Binder design against the antitoxin HicB

The chemical problem at this site on the Nocardia antitoxin HicB is that greasy and polar groups lie side by side. Strands and a neighbouring helix expose aromatic and methionine side chains among glutamines, threonines and charges of both signs. A binder has to cover the nonpolar patches while finding partners for the polar groups it takes out of water.

Target sequence: MKYTAHTERDGRFWLVHVPEIDQWTQARNLREVEPMARDLIATMLEVAPTSFEVDVEIELPAAVREEWEESKRLLSKVDEIKASAAAAAQRAARRLADEGLTLREIGQVLGVSFQRAGQLLNR

Starting design, an 80-residue minibinder: MKKKKRRKKKKPPGSDDDIEFLESLAKSYMKHPGTMPIEQFEMYLERLMRRYGVENPEMYEAFEKLIEEFRERRERKKKQ

The two are predicted to dock like this:
């Protein structure tokens, strides 16, 4: 049997909700959320504490979640832009190689090191 | 439930922080009991007291007083 411990900060402590039994408890820190919920479930259902699984889900306040999700979205965009820039750099280096330029010449033309020119050509 | 086994570190005897937390938990329950009857809450507290190593006469007496106050408050509400 699997139970969920939803937790969110509430003043000095963490509020813990187990929806499957519709009951609350508290924890002093995130490490104690699971054992507090486990003892709660075992007591209320009169089952062994080791007979079930508890999944902890940490809830962020809505404003915090929105800002954190925006940060993650922007970082994903940065990754996409980096990939596109890398692809464009590789295409530029390949065109110069197809025209017969050496790695040294490609580095000079593109303003990158000999080593970087080789990396762009996967050499 | 055994005391925490996450590390081989020796668990200190029941601390003031442990006692304060259990008192906060009991007071929170008294305000919002939810779906747990007082008898089950007593069992929950006893389990936690064992886990934290705070099983002593003073702790049992303190929680008995809180539980008695809870029952008296419920009786006053019934008479209103």
């Amino acid at each position: 049997m699997k139970y969920t411990a939803h937790t969110e900060r509430d003043g000095r402590f963490w509020l813990v909700h187990v929806p499957e039994i519709d009951q609350w408890t508290q924890a002093r820190n995130l490490r104690e959320v699971e054992p507090m919920a486990r003892d709660l479930i075992a007591t209320m259902l009169e089952v062994a504490p080791t007979s079930f699984e508890v999944d902890v889900e940490i809830e962020l306040p809505a404003a915090v979640r929105e800002e954190w999700e925006e940060s993650k979205r922007l970082l994903s965009k940065v990754d996409e832009i980096k990939a596109s820039a890398a692809a464009a750099a590789q295409r530029a280096a390949r065109r110069l190689a197809d025209e017969g330029l050496t790695l040294r010449e490609i580095g000079q033309v593109l303003g990158v090191s000999f080593q970087r020119a080789g990396q762009l050509l996967n050499r | 439930m055994k005391k925490k086994k996450r590390r081989k570190k020796k668990k200190p005897p029941g601390s003031d922080d442990d006692i304060e937390f259990l008192e906060s938990l009991a007071k929170s329950y008294m305000k919002h009991p939810g779906t747990m009857p007082i008898e089950q809450f007593e069992m929950y507290l006893e389990r936690l007291m064992r886990r934290y190593g705070v099983e002593n006469p003073e702790m049992y007496e303190a929680f008995e007083k809180l539980i008695e106050e809870f029952r008296e408050r419920r009786e006053r509400k019934k008479k209103q």

The binder's first helix lies along the target's strands, a loop passes target Q23, and its second helix faces the target helix from M36 to M44. All structures and outcomes here come from computational prediction, with nothing measured in an experiment. Mutations are always in the binder, and each mutant is compared with the parent sequence, the best design up to that point.

Mutant 1 changes S to I at position 28, M to I at 43 and L to P at 48. S28 and M43 only graze target Q26 and T43, respectively, while L48 packs against target M36 and D39. The combination is predicted to weaken binding. I28 reaches target L15, W24 and Q26, but I43 has no lasting contact and P48 keeps only M36. Proline may disturb the second helix enough to outweigh the new packing.

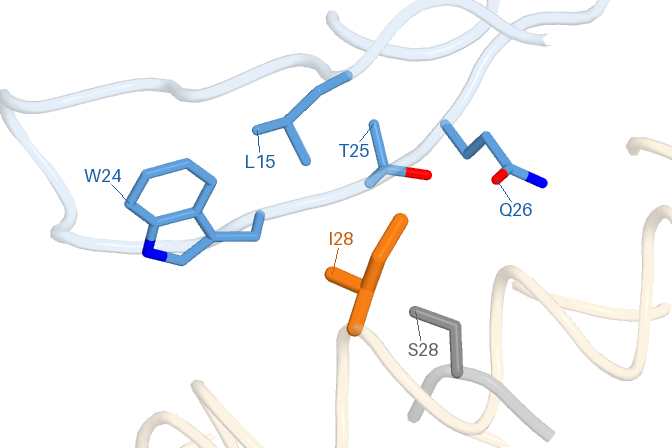
S to I at position 28 near target L15, W24, T25 and Q26, with the old side chain gray, the new one orange and target residues blue. These views use one predicted model apiece and draw its polar contacts as dashes; the text counts only contacts that most of the models share.

Mutant 2 has S to R at position 24, L to T at 25 and R to Y at 47. S24 touches target F13 and hydrogen-bonds to Q26, L25 rests on target T25 and Q26, and R47 lies against target D39 and bonds to T43. Predicted affinity falls sharply. The model finds no reliable placement for the binder; crowding by the long R24 is one possible cause.

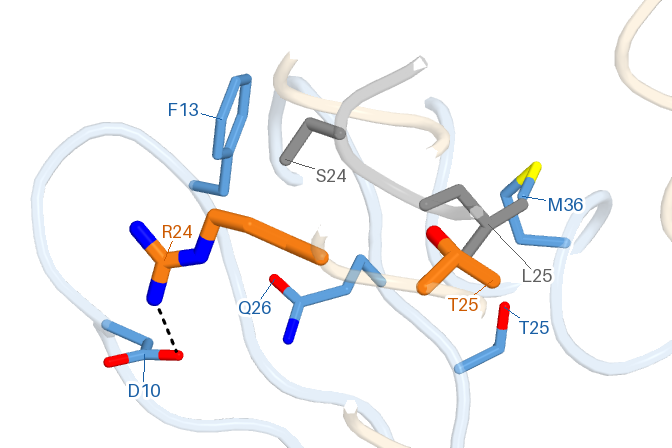
S to R at position 24 and L to T at 25, near target F13, T25 and Q26.

Mutant 3 brings L to Q at position 25, R to W at 47 and Y to F at 52. The old residues contact target T25 and Q26, D39 and T43, and R28, respectively. Computed binding goes down steeply. Q25 adds hydrogen bonds to target T25 and Q26, F52 stays on R28, and W47 keeps D39 but loses the T43 bond. The new bonds may not repay the cost of burying an amide, though the cause is not isolated.

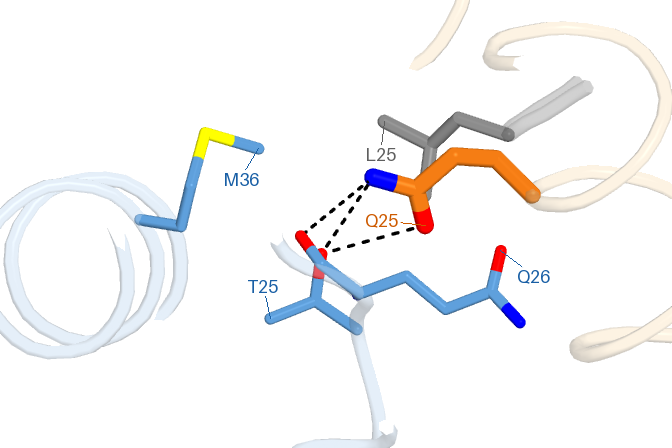
L to Q at position 25, beside target T25, Q26 and M36.

Mutant 4 carries D to Q at position 18, L to V at 25 and G to P at 34. D18 forms a salt bridge with target R28, L25 covers target T25 and Q26, and G34 brushes target Q23. Predicted affinity stays about level, so the parent sequence stands. The bridge disappears and V25 trades packing for a backbone bond to Q26, while binder Y29 and H32 settle on target W24. Gains and losses may cancel.

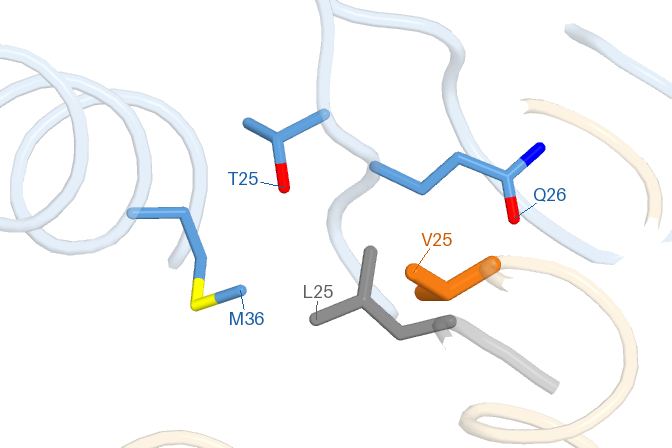
L to V at position 25, beside target T25, Q26 and M36.

Mutant 5 combines D to N at position 18, E to Q at 20 and L to P at 25. The two acids pair with target R28 and R12, and L25 sits on target T25 and Q26. These mutations are predicted to destabilize the complex severely. No trustworthy binding geometry emerges, plausibly because both charges vanish just as proline interrupts the first helix.

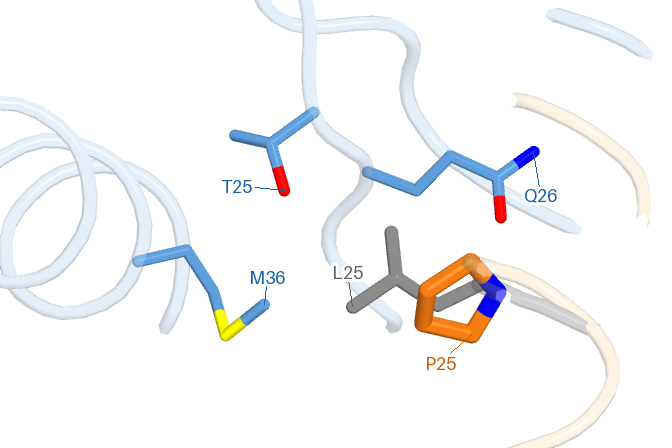
L to P at position 25, overlaid on the parent complex near target T25, Q26 and M36.

Mutant 6 makes one mutation, G to D at position 34, where the loop glycine skims target Q23. It is predicted to stabilize the complex, and this becomes the parent sequence. D34 has no persistent target contact. Binder S28 and Y29 now pack on target W24, with Y29 also bonding to its backbone, while several loop hydrogen bonds go. The benefit is probably indirect, perhaps through a change in loop shape.

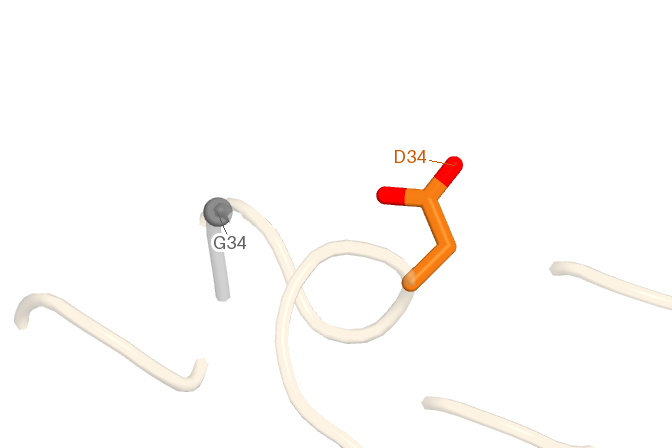
G to D at position 34, with the old binder overlaid on the new complex and no target residue near enough to draw.

Mutant 7 takes H to K at position 32, P to N at 33 and M to E at 43. Neither loop residue holds a regular contact, and M43 leans on target T43. Computed binding drops a long way. K32 meets target L15 and W24, N33 meets Q23 and W24, and E43 stays on T43. Binder S28 loses its packing on W24 and Y29 its bond there, suggesting that the loop competes with the first helix.

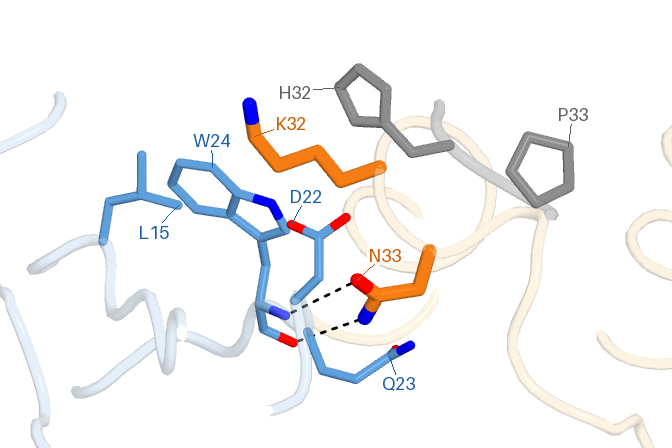
P to N at position 33 and H to K at 32, overlaid near target L15, Q23 and W24.

Mutant 8 repeats H to K at position 32 and P to N at 33, now with E to R at 61 in the third helix. None of the old residues touches the target consistently. The set is predicted to diminish binding greatly. R61 makes no stable contact, and the loop again moves onto target W24 at the expense of binder S28 and Y29. Suspicion falls on the shared loop mutations.

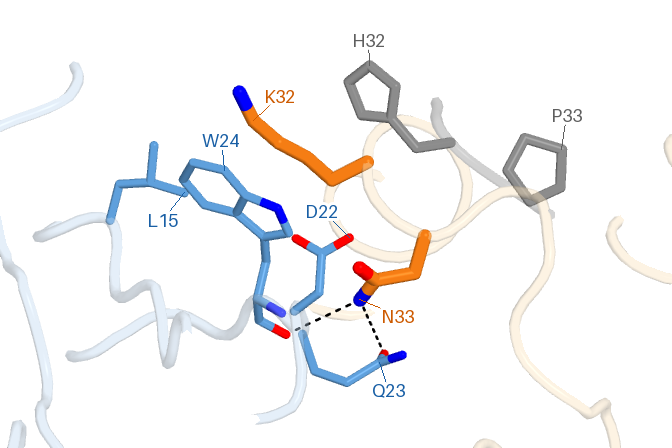
P to N at position 33 and H to K at 32, overlaid beside target L15, D22, Q23 and W24.

Mutant 9 has F to V at position 21, Y to F at 44 and L to M at 48. F21 nestles among target F13, Q26, A27, R28 and M36. Y44 packs on target T25, D39, L40 and T43 and hydrogen-bonds to T25 and the M36 backbone, while L48 touches M36. Predicted affinity plunges. The binder cannot be placed with confidence, perhaps because one broadly contacting residue loses its ring and the other its hydroxyl.

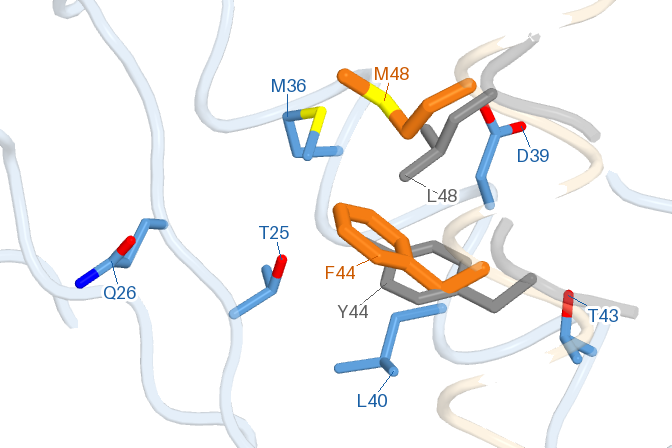
Y to F at position 44 and L to M at 48, overlaid on the parent complex near target T25, M36, D39 and L40.

Mutant 10 is P to N at position 33 alone, replacing a proline with no sustained target contact. This is predicted to weaken binding substantially. N33 packs on target Q23 and W24 and bonds to the W24 backbone, while binder S28 loses its packing and Y29 its bond there. Proline probably holds the loop in a useful shape, and its loss could account for mutants 7 and 8.

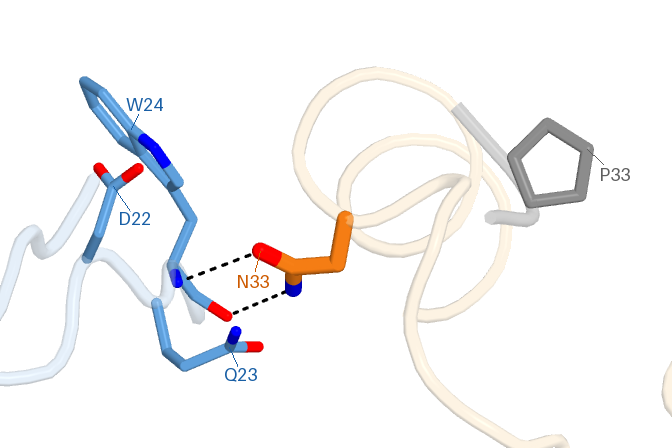
P to N at position 33, overlaid near target D22, Q23 and W24.

Mutant 11 introduces L to D at position 25, T to N at 35 and Y to E at 44. L25 packs on target T25 and Q26, the T35 backbone bonds to target Q23, and Y44 spans target T25 and the adjacent helix. Computed binding goes far down. The model yields no dependable arrangement. Burying new carboxylates, one of them close to target D39, is likely to be costly.

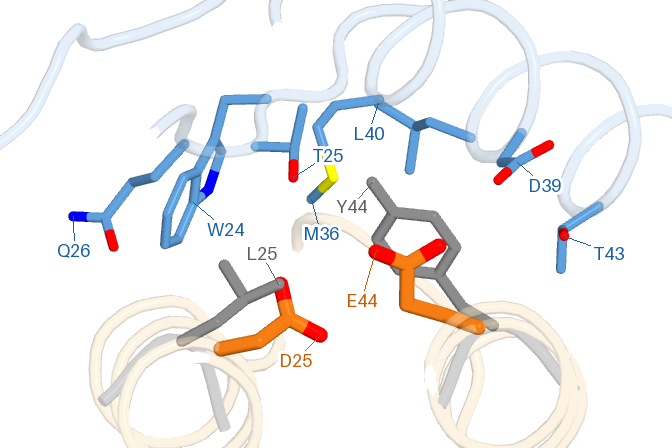
Y to E at position 44 and L to D at 25, overlaid on the parent complex near target T25, M36, D39 and L40.

Mutant 12 changes only R to V at position 47, where the arginine lies on target D39 and hydrogen-bonds to T43. Computed binding is essentially unchanged, and the parent sequence is retained. V47 keeps the D39 packing without the bond, which therefore seems to contribute little.

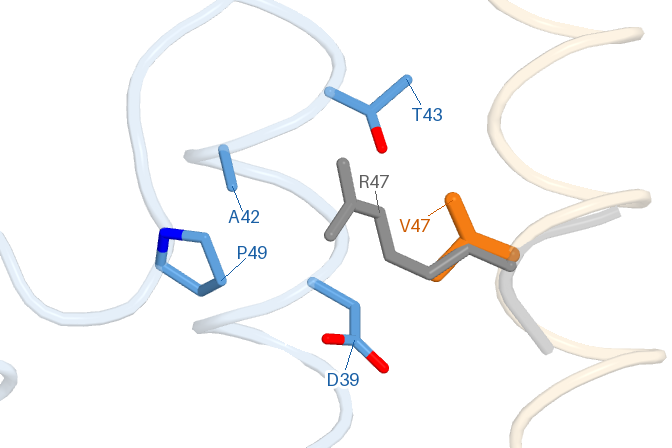
R to V at position 47, near target D39, A42, T43 and P49.

Mutant 13 carries F to Y at position 21, L to Y at 25 and Y to D at 29. F21 occupies its niche between target F13 and M36, L25 covers target T25 and Q26, and Y29 packs and bonds at target W24. The trio is predicted to destabilize the complex heavily. No credible placement is found; bulk at 25 or charge at 29 could be responsible.

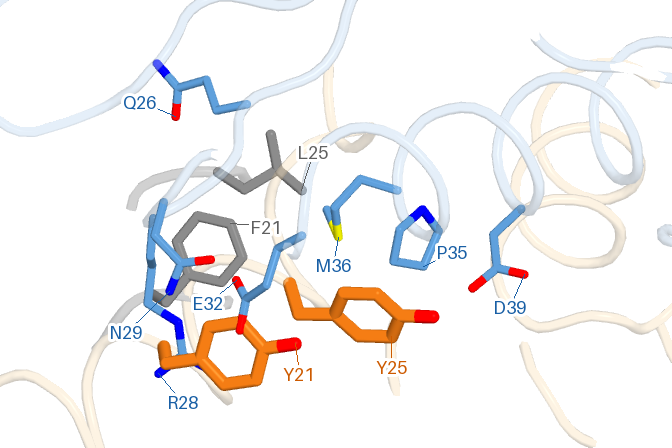
F to Y at position 21 and L to Y at 25, overlaid on the parent complex near target Q26, R28 and M36.

Mutant 14 also has F to Y at position 21, with S to L at 24 and Y to I at 29. F21 and S24 both touch target F13, and Y29 holds target W24. Predicted affinity hardly moves, leaving the parent sequence in place. Y21 keeps the phenylalanine's contacts and adds a bond to the target Q26 backbone, L24 stays on F13, and I29 nearly leaves W24. Tyrosine thus appears to fit at 21, and losing the Y29 bond is unlikely to explain mutant 10 by itself.

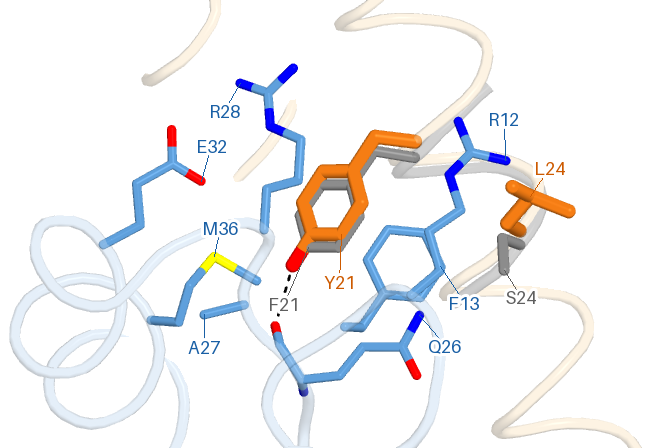
F to Y at position 21 and S to L at 24, near target F13, Q26, R28 and M36.

Mutant 15 combines H to K at position 32, Q to K at 40 and Y to L at 52. H32 has no regular partner, Q40 packs on target T43 and M44, and Y52 rests on target R28 and bonds to E32. Predicted affinity rises, and all three mutations pass into the parent sequence. K40 keeps the packing, bonds to the backbone of T43 and M44, and forms a salt bridge with target E46. K32 and L52 make little or no contact. A positive charge suits the exposed carbonyls at a helix end, so K40 is the likeliest contributor, although it is not tested alone.

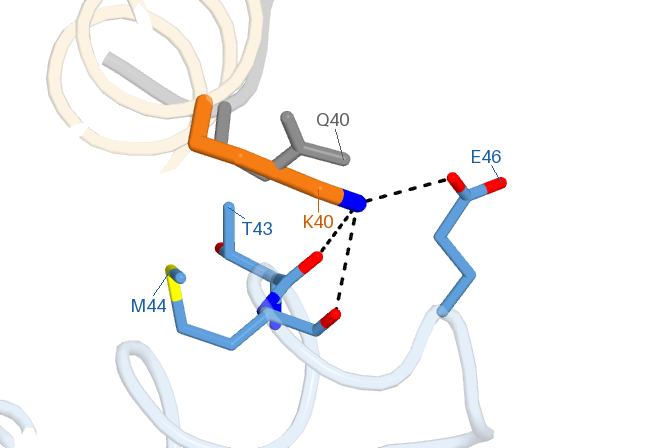
Q to K at position 40, beside target T43, M44 and E46.

Mutant 16 brings F to R at position 21, S to V at 28 and R to T at 51. F21 fills its usual niche, S28 touches target W24 and bonds to Q26, and R51 packs on target P35 and pairs with D39. Together they are predicted to diminish binding markedly. R21 pairs with target E32 but abandons A27 and M36 and sits near the like charge of R28. V28 loses the Q26 bond and T51 the salt bridge, so several losses probably add up.

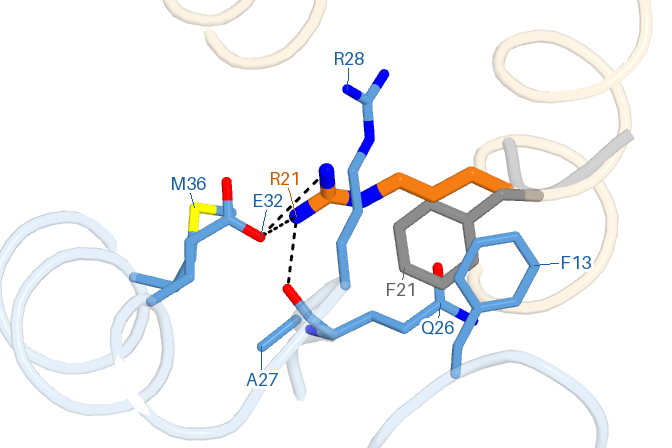
F to R at position 21, overlaid near target F13, R28, E32 and M36.

Mutant 17 applies P to N at position 33 to the updated parent sequence, where the proline still lacks a steady partner. Computed binding goes down drastically. N33 again takes up target Q23 and W24, displacing binder S28 packing and the Y29 bond. The repetition supports a structural role for proline.

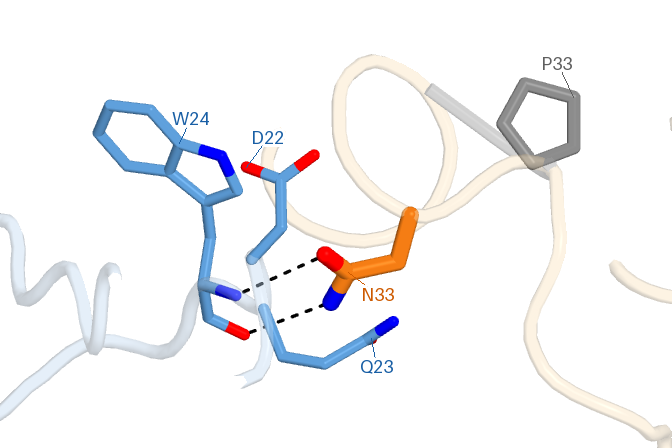
P to N at position 33, overlaid beside target D22, Q23 and W24.

Mutant 18 has F to L at position 21, Y to F at 44 and R to L at 47. F21 and Y44 contact target M36 and much of the surface around it, and R47 meets target D39 and T43. The result is predicted to weaken binding profoundly. The binder's position becomes uncertain. Since valine is tolerated at 47, positions 21 and 44 are the stronger suspects, as in mutant 9.

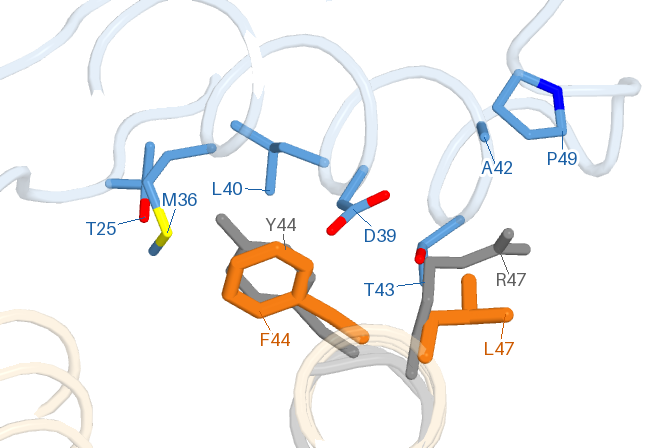
Y to F at position 44 and R to L at 47, overlaid on the parent complex near target T25, M36, D39 and T43.

The best design overall is mutant 15, which has a confidently modelled interface and is predicted to bind better than the start. It carries H to K at position 32, G to D at 34, Q to K at 40 and Y to L at 52.

Final sequence: MKKKKRRKKKKPPGSDDDIEFLESLAKSYMKKPDTMPIEKFEMYLERLMRRLGVENPEMYEAFEKLIEEFRERRERKKKQ

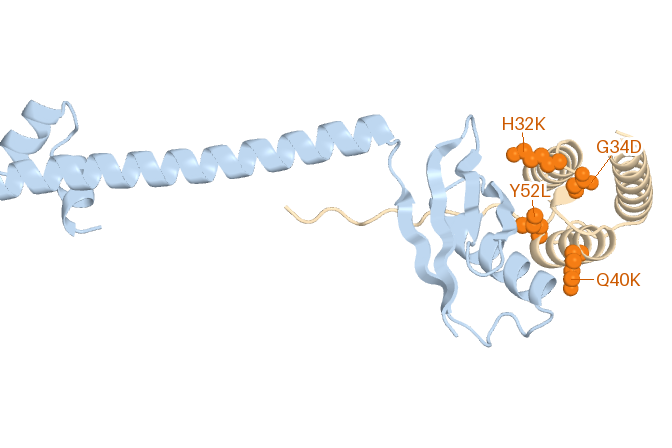
The final complex, with the target pale blue, the binder pale orange and side chains that differ from the start as orange spheres.

For this target, the predictions favor an aromatic ring at binder position 21, between target F13 and M36, and tyrosine at 44, packing on the target helix while bonding to T25. Both preferences are inferred from combined mutations. They also favor a modest aliphatic side chain at 25, proline at 33 and aspartate rather than glycine at 34, the last two apparently for loop shape.

Around this core, the favored design uses L48 to cover target M36 and S28 and Y29 to meet W24. Binder K40 pairs with target E46, R51 with D39, and D18 and E20 with R28 and R12. Position 47 accepts valine as readily as arginine. The predictions argue against proline within the contacting helices, new charges at 21, 25 or 44, and above all trading P33 for asparagine, whose extra contacts come with much weaker computed binding.